The target, a YjbQ family protein: MSRVGYGRSRRRRRSGSGYNTRVQETLRVRTRKKYEVLDLTREVAAVVGRARVGEGLCTVFVRHATAAIVINENADAGVRADIVAALDKLFPEGVWEHDRVDDNGAAHLKAAFLGPSESVPVRDGRLALGTWQGIALVECDGPREREVLVDVRA

The starting nanobody (VHH): QVQLQESGGGLVQAGGSLRLSCAASGRTLDTYVMGWFRQAPGKEREFVAAIKWRNGSTKYVDSVKGRFTISRDNSKNTVYLEMNSLKPEDTAVYYCGARDRSIGYPLYPEFYDYWGQGTQVTVSS

The site joined a helix carrying Thr41, Arg42 and Ala45, the strand residues Asp39 and Gly134, and loops around Glu73 to Asp76 and Arg123 to Gln133. The nanobody met it mostly through CDR3, with CDR2 lying against the target's Thr131 and Trp132. Numbering is sequential along each chain, not by an antibody scheme. All structures and binding effects described here were computed, not measured.

Round 1 changed the binder's alanine 50 to leucine and leucine 107 to phenylalanine. Ala50, in CDR2, had packed on the target's Trp132, and Leu107, in CDR3, on its Ala75. Predicted binding was weaker. No reliable pose emerged; either larger side chain may have crowded the interface.

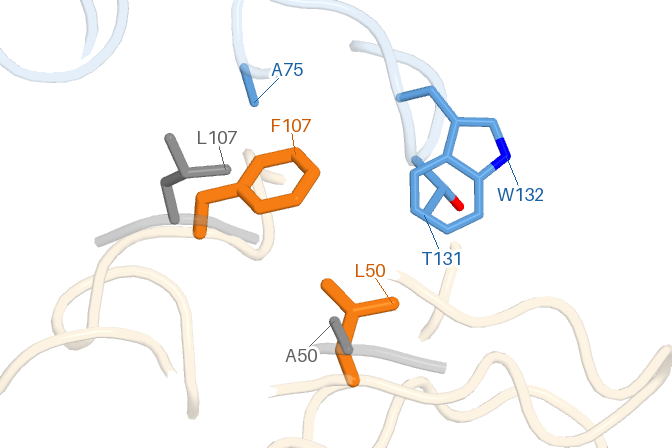
Leucine 107 to phenylalanine and alanine 50 to leucine near Ala75, Thr131 and Trp132, with old side chains gray, new ones orange and target residues blue. Here and below, any dashes link polar atoms that lie close in one sampled model; a bond that most other predictions lack is treated as absent in the text.

Round 2 took tyrosine 105 to alanine. This CDR3 tyrosine had hydrogen-bonded to the target's Asp39 and the backbones of Ala75 and Thr131, while packing against Asp39, Thr41, Asn74, Ala75, Gln133 and Gly134. The predicted effect was strongly negative, and the complex could not be modelled with confidence. A methyl group presumably left too much of that pocket empty.

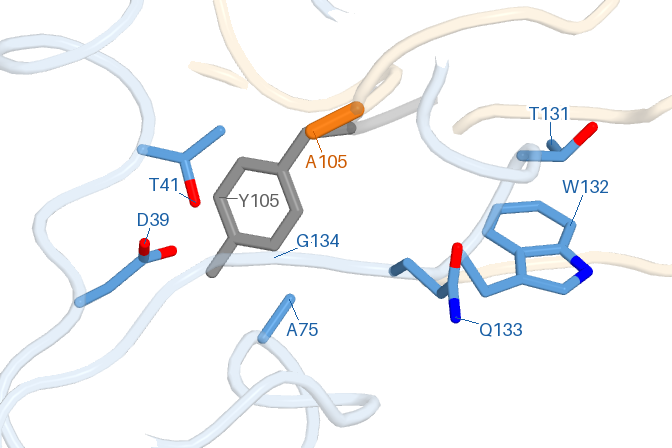
Tyrosine 105 to alanine among the target's Asp39, Thr41, Ala75 and Gln133.

Round 3 paired tyrosine 108 to glutamate with phenylalanine 111 to proline, both in CDR3. Tyr108 had hydrogen-bonded to the target's Asp39 and leaned on Arg42, while Phe111 covered Ala45. Together they were predicted to be highly deleterious. The pose was uncertain, but repulsion from Asp39, a constrained backbone and the loss of aromatic cover over the helix are all plausible causes.

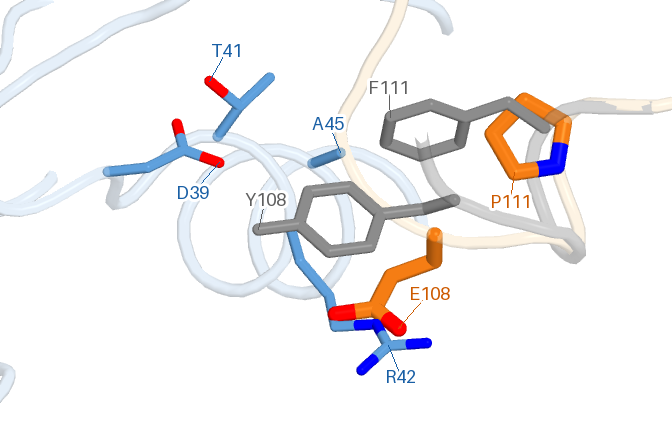
Tyrosine 108 to glutamate and phenylalanine 111 to proline, laid onto the earlier pose by Asp39, Arg42 and Ala45.

In round 4, serine 102 went to isoleucine and tyrosine 108 to arginine. The CDR3 serine had only grazed the target's Leu127 to Leu129; the tyrosine had engaged Asp39 and Arg42. Predicted binding fell sharply, with no dependable pose. Arginine might have been repelled by Arg42, although the branched isoleucine could equally have disturbed the loop.

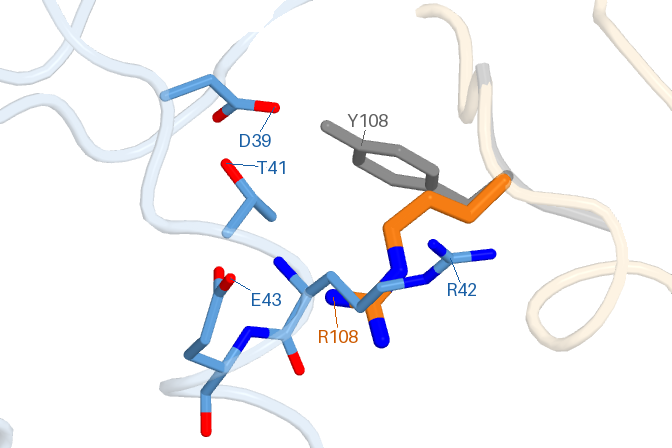
Tyrosine 108 to arginine, laid onto the earlier pose near Asp39 and Arg42.

Round 5 tried serine 102 to asparagine alone, at that same light contact with Leu127 to Leu129. The replacement was predicted to be neutral. Asn102 just brushed the target's Leu129, suggesting that a small polar residue here contributed little directly. The starting nanobody remained the best design so far.

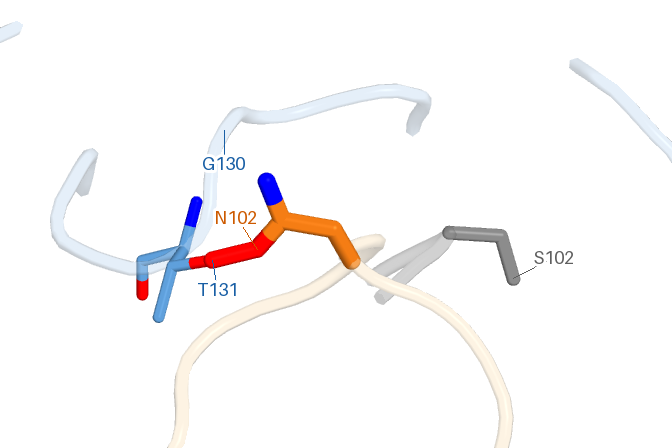
Serine 102 to asparagine near Gly130 and Thr131, with the old binder laid onto the new pose.

Round 6 changed arginine 101 to phenylalanine and isoleucine 103 to phenylalanine in CDR3. Arg101 had scarcely reached the target's Leu129 and Thr131, and Ile103 had rested on Arg126. The predicted effect was positive, and both were carried forward. The backbone of Phe101 hydrogen-bonded to Thr131, and Phe103 packed on Arg123 as well as Arg126. Elsewhere, the binder's Ser57 lost its hydrogen bond to Trp132, Tyr105 left Asn74, and Leu107 left Ala75. An aromatic face suits arginine side chains, and shedding a positive charge near them may also have helped, but the two replacements were not separated.

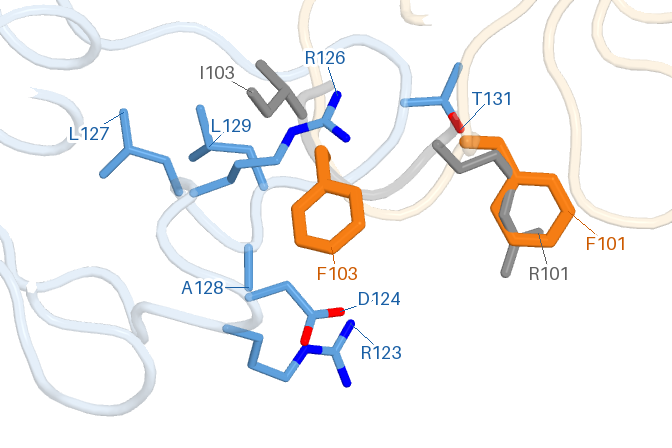
Isoleucine 103 to phenylalanine and arginine 101 to phenylalanine beside Arg123, Arg126 and Thr131.

Round 7 combined phenylalanine 103 to valine with tyrosine 105 to leucine. Phe103 had spanned the target's Arg123 and Arg126; Tyr105 now packed on Ala75, Trp132 and Gln133, with backbone hydrogen bonds to Thr131 and Gln133. The pair was predicted to be deleterious. Val103 reached only Arg126, and Leu105 kept its packing and added Gly134 but lost the bond to Thr131. New packing by Leu107 on Ala75 and Glu110 on Arg42 apparently did not make up for the smaller side chains.

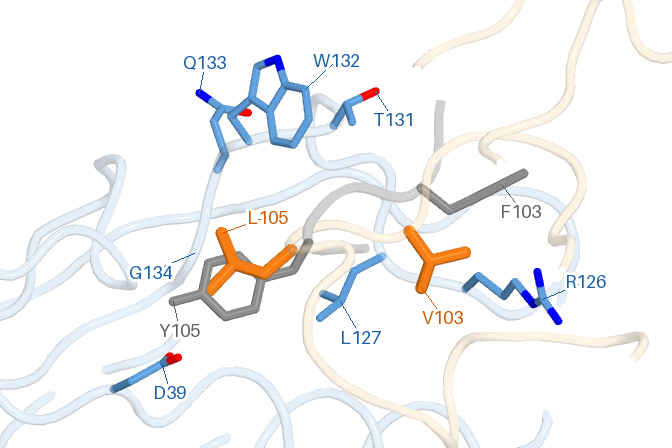
Tyrosine 105 to leucine and phenylalanine 103 to valine near Arg126, Thr131, Trp132 and Gln133.

Round 8 turned glycine 104 to glutamine, where the CDR3 backbone had hydrogen-bonded to the backbone of the target's Leu129. Binding was predicted to be much weaker, and no convincing pose was found. So close an approach probably needed glycine's small size or its conformational freedom.

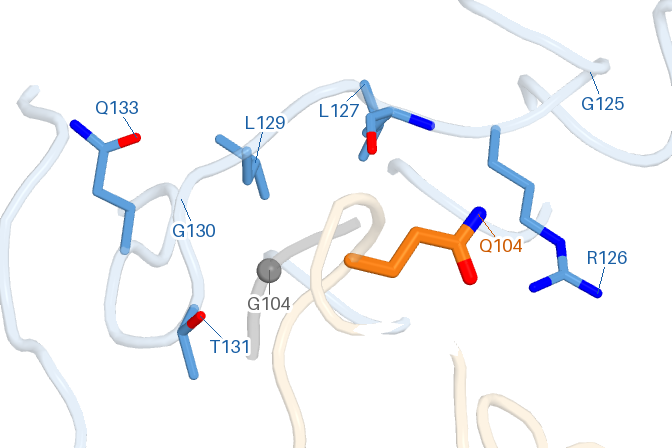
Glycine 104 to glutamine beside the target's Leu129, Gly130 and Thr131.

Round 9 made phenylalanine 103 to tyrosine and tyrosine 108 to phenylalanine. The former had lain on the target's Arg123 and Arg126, the latter on Arg42 with a hydrogen bond to Asp39. The predicted effect was negative. Both rings kept their packing, Tyr103 gained a hydrogen bond to Asp124, and Phe108 lost the one to Asp39. The binder's Ala50, Leu107 and Glu110 gained packing, but the backbone bonds from Phe101 to Thr131 and from Tyr105 to Thr131 and Gln133 disappeared. A poorer seating of CDR3 may have outweighed the gains.

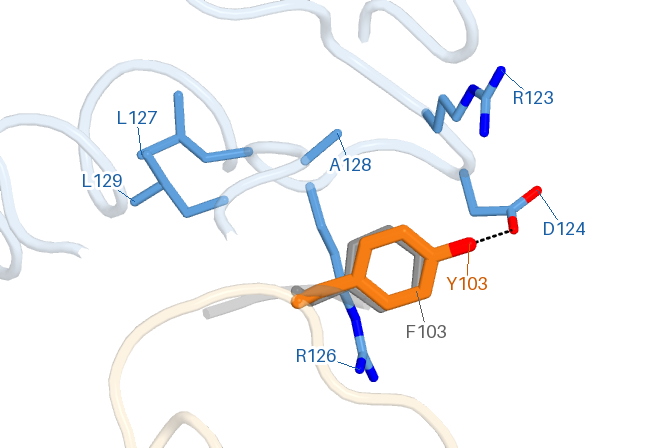
Phenylalanine 103 to tyrosine beside Arg123, Asp124 and Arg126.

Round 10 changed phenylalanine 111 to glutamate. Its ring had packed on the target's Thr41 and Ala45, and its backbone had hydrogen-bonded to Arg126. This was predicted to be severely deleterious, leaving the pose unresolved. Despite the nearby arginines, this patch of helix seems to favor a nonpolar ring over a carboxylate.

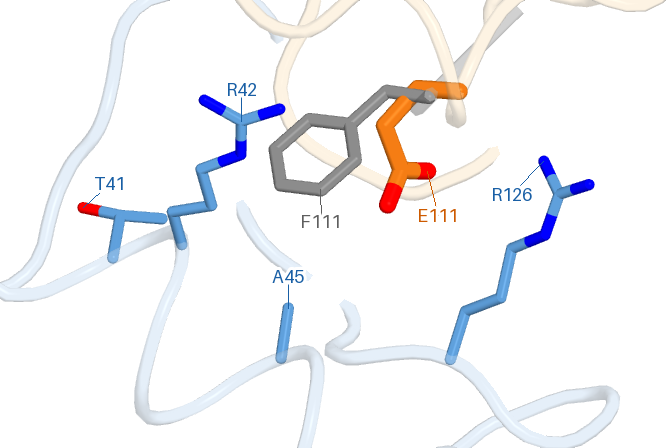
Phenylalanine 111 to glutamate near Thr41, Arg42, Ala45 and Arg126.

Round 11 brought phenylalanine 103 to leucine together with glutamate 110 to methionine. Phe103 had covered the target's Arg123 and Arg126, and Glu110, also in CDR3, had formed a salt bridge with Arg42. Predicted binding was far weaker, without a trustworthy pose. Methionine cannot make the salt bridge and leucine lacks a flat face, so either loss could have mattered.

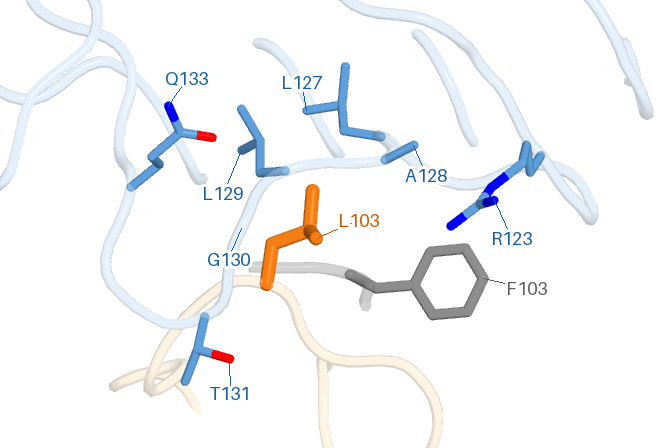
Phenylalanine 103 to leucine, laid onto the earlier pose near Arg123, Ala128 and Leu129.

Round 12 joined tyrosine 105 to leucine with tyrosine 108 to phenylalanine. Tyr105 had contacted the target's Ala75 and Thr131 to Gln133, and Tyr108 its Asp39 and Arg42. The combination had a negative predicted effect. Leu105 touched only Thr41 and Phe108 only Arg42, although Ser57 regained its hydrogen bond to Trp132. As in round 7, leucine may have held the loop less securely than tyrosine, though it was never tried alone.

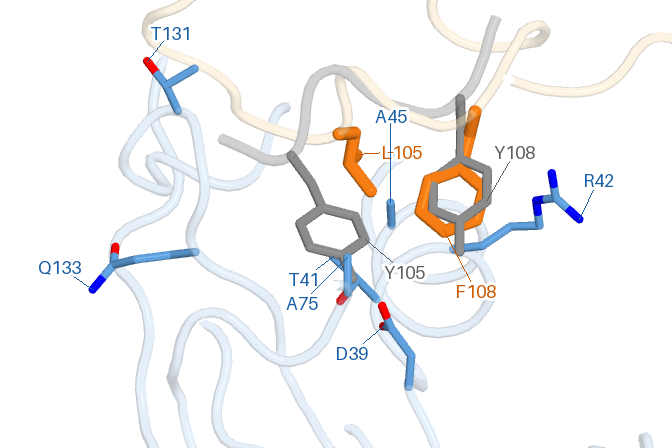
Tyrosine 105 to leucine and tyrosine 108 to phenylalanine near Asp39, Thr41, Arg42 and Ala75.

In round 13 the replacements were serine 102 to phenylalanine and glycine 104 to arginine. Ser102 had skimmed the target's Arg123 and Leu127 to Leu129, while Gly104 made its backbone bond with Leu129. The predicted effect was very negative, and the binder could not be placed reliably. Losing the glycine may have been enough, given round 8, so this says little about Phe102.

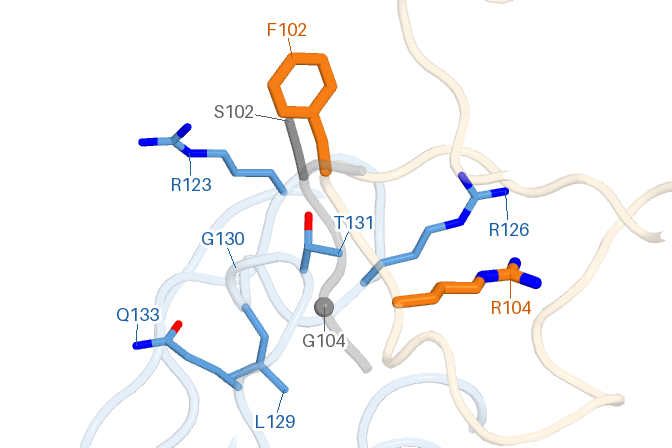
Serine 102 to phenylalanine and glycine 104 to arginine near Arg123, Arg126 and Leu129.

Round 14 moved to CDR2 with lysine 59 to tryptophan. The lysine had formed a salt bridge with the target's Glu73 and lain along Trp132. Predicted binding weakened greatly, and no credible pose remained. A rigid, uncharged indole probably could not replace a slender chain that supplied both packing and charge.

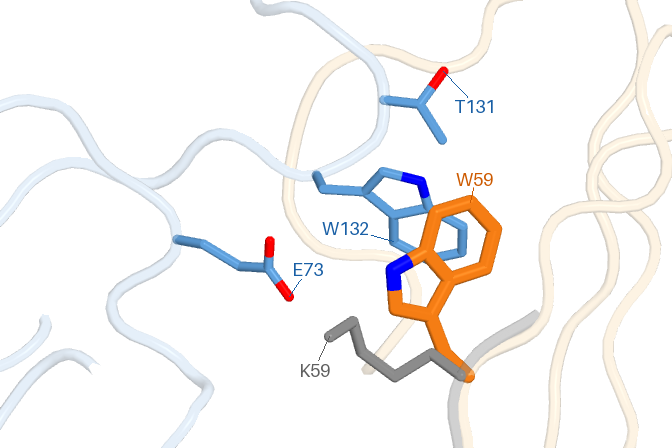
Lysine 59 to tryptophan, laid onto the earlier pose beside Glu73 and Trp132.

Round 15 changed lysine 52 to asparagine and serine 102 to asparagine. Lys52, in CDR2, had packed on the target's Thr131, and Ser102 had lightly touched Arg123 and Leu127 to Leu129. The pair was predicted to be beneficial and became part of the best design so far. Asn52 hydrogen-bonded to Thr131, while Asn102 stayed peripheral. Ala50 and Ser57 re-engaged Trp132 and Phe103 reached Ala128, though Tyr105 lost its backbone bond to Gln133. Since Asn102 had been neutral in round 5, the short amide at 52 is the likelier contributor, but it was not tested alone.

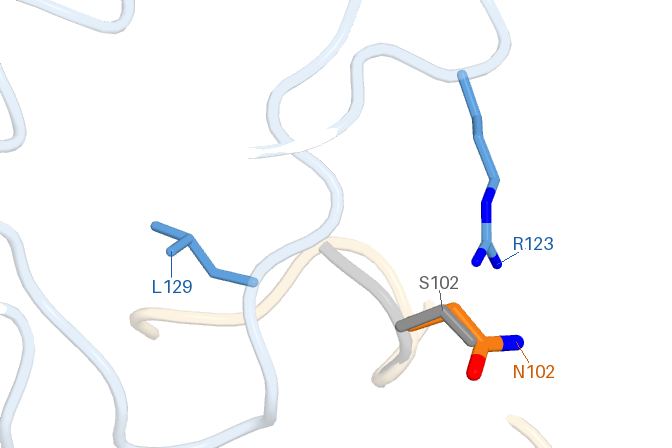
Serine 102 to asparagine near the target's Arg123 and Leu129.

Round 16 tried tyrosine 105 to tryptophan. In this design the tyrosine hydrogen-bonded to the target's Asp39 and the Thr131 backbone, and packed among Asp39, Thr41, Ala75, Gln133 and Gly134. The replacement was predicted to be strongly deleterious, with no well-defined pose. With alanine and leucine also disfavored, the pocket appeared matched to tyrosine's size and hydroxyl.

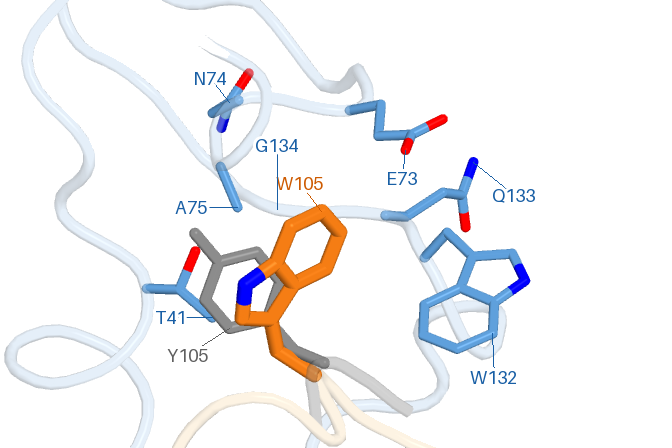
Tyrosine 105 to tryptophan among Thr41, Ala75, Trp132 and Gln133.

Round 17 combined phenylalanine 103 to valine with proline 106 to aspartate. Phe103 had packed on the target's Arg123, Arg126 and Ala128, and Pro106, in CDR3, on Trp132. Binding was predicted to be much weaker. The pose was uncertain; valine offered less surface, and aspartate probably both loosened the loop and set a charge against the indole.

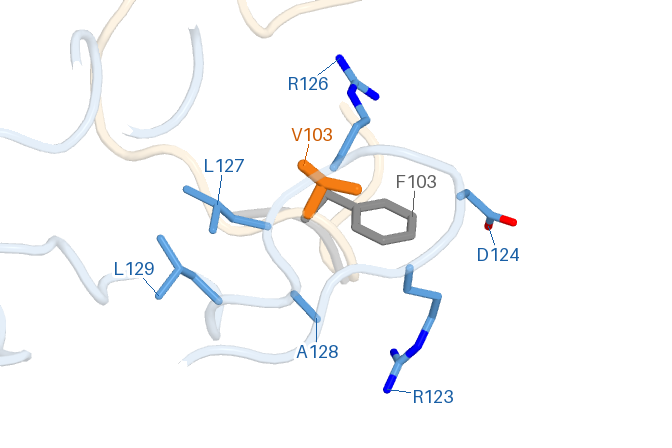
Phenylalanine 103 to valine near Arg123, Arg126 and Ala128.

Round 18 changed leucine 107 to tyrosine, where the leucine had rested on the target's Ala75. The predicted effect was strongly positive, and the replacement was kept. Tyr107 packed on both Ala75 and Trp132, and Phe111 gained contact with Arg42, while Phe103 left Ala128 and Tyr108 lost its hydrogen bond to Asp39. The longer ring probably helped by bridging the two target loops. The round 1 setback with Phe107 may therefore have come from Leu50, the missing hydroxyl or the different background.

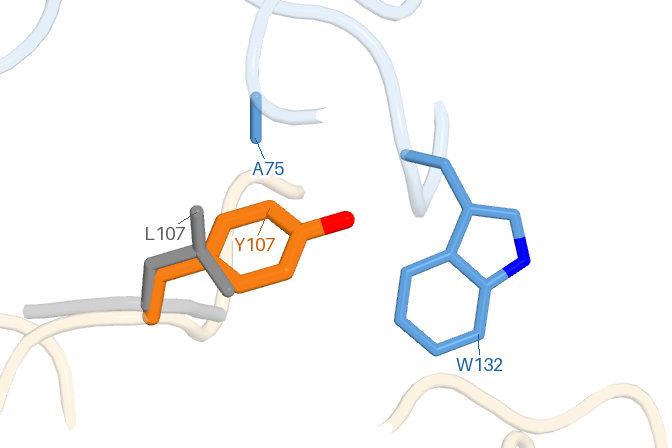
Leucine 107 to tyrosine beside the target's Ala75 and Trp132.

That design was the best overall, carrying Asn52, Phe101, Asn102, Phe103 and Tyr107. Its modelled interface was confident, and its predicted binding was much stronger than at the start.

Its sequence: QVQLQESGGGLVQAGGSLRLSCAASGRTLDTYVMGWFRQAPGKEREFVAAINWRNGSTKYVDSVKGRFTISRDNSKNTVYLEMNSLKPEDTAVYYCGARDFNFGYPYYPEFYDYWGQGTQVTVSS

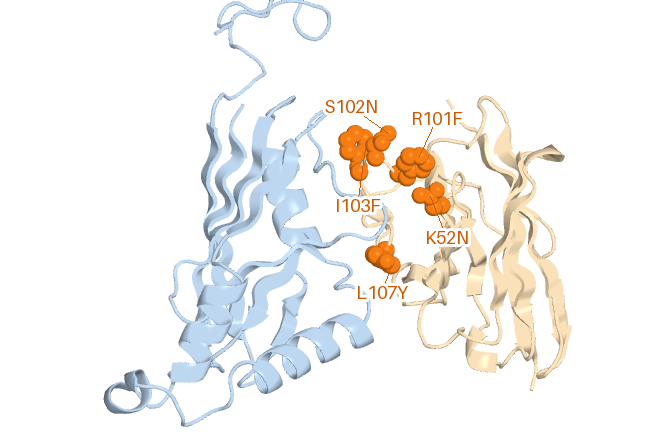
The whole final complex, with the target pale blue, the binder pale orange and side chains that differ from the start as orange spheres.

Against this target, the predictions favor an aromatic CDR3 seated by backbone hydrogen bonds. At its center, the binder's Gly104 pairs with the target's Leu129, Tyr105 fills the pocket by Asp39, and Tyr107 spans Ala75 and Trp132. Phe103 suits Arg123 and Arg126, while Tyr108 and Phe111 cover the helix around Arg42 and Ala45; the ring at 108 may matter more than its bond to Asp39. Around the target's Trp132, the favored design has Ala50, Ser57 and Pro106, with Asn52 bonding to Thr131. It also keeps salt bridges from Lys59 to Glu73, Glu110 to Arg42 and Asp113 to Arg126, the last untested. Position 102 tolerates serine or asparagine.

The predictions argue against long side chains at 104, smaller or larger residues at 105, glutamate at 111 and tryptophan at 59. Charges at 106 or 108, aliphatic residues at 103 and loss of the acid at 110 also look unfavorable, though each was seen only alongside another replacement.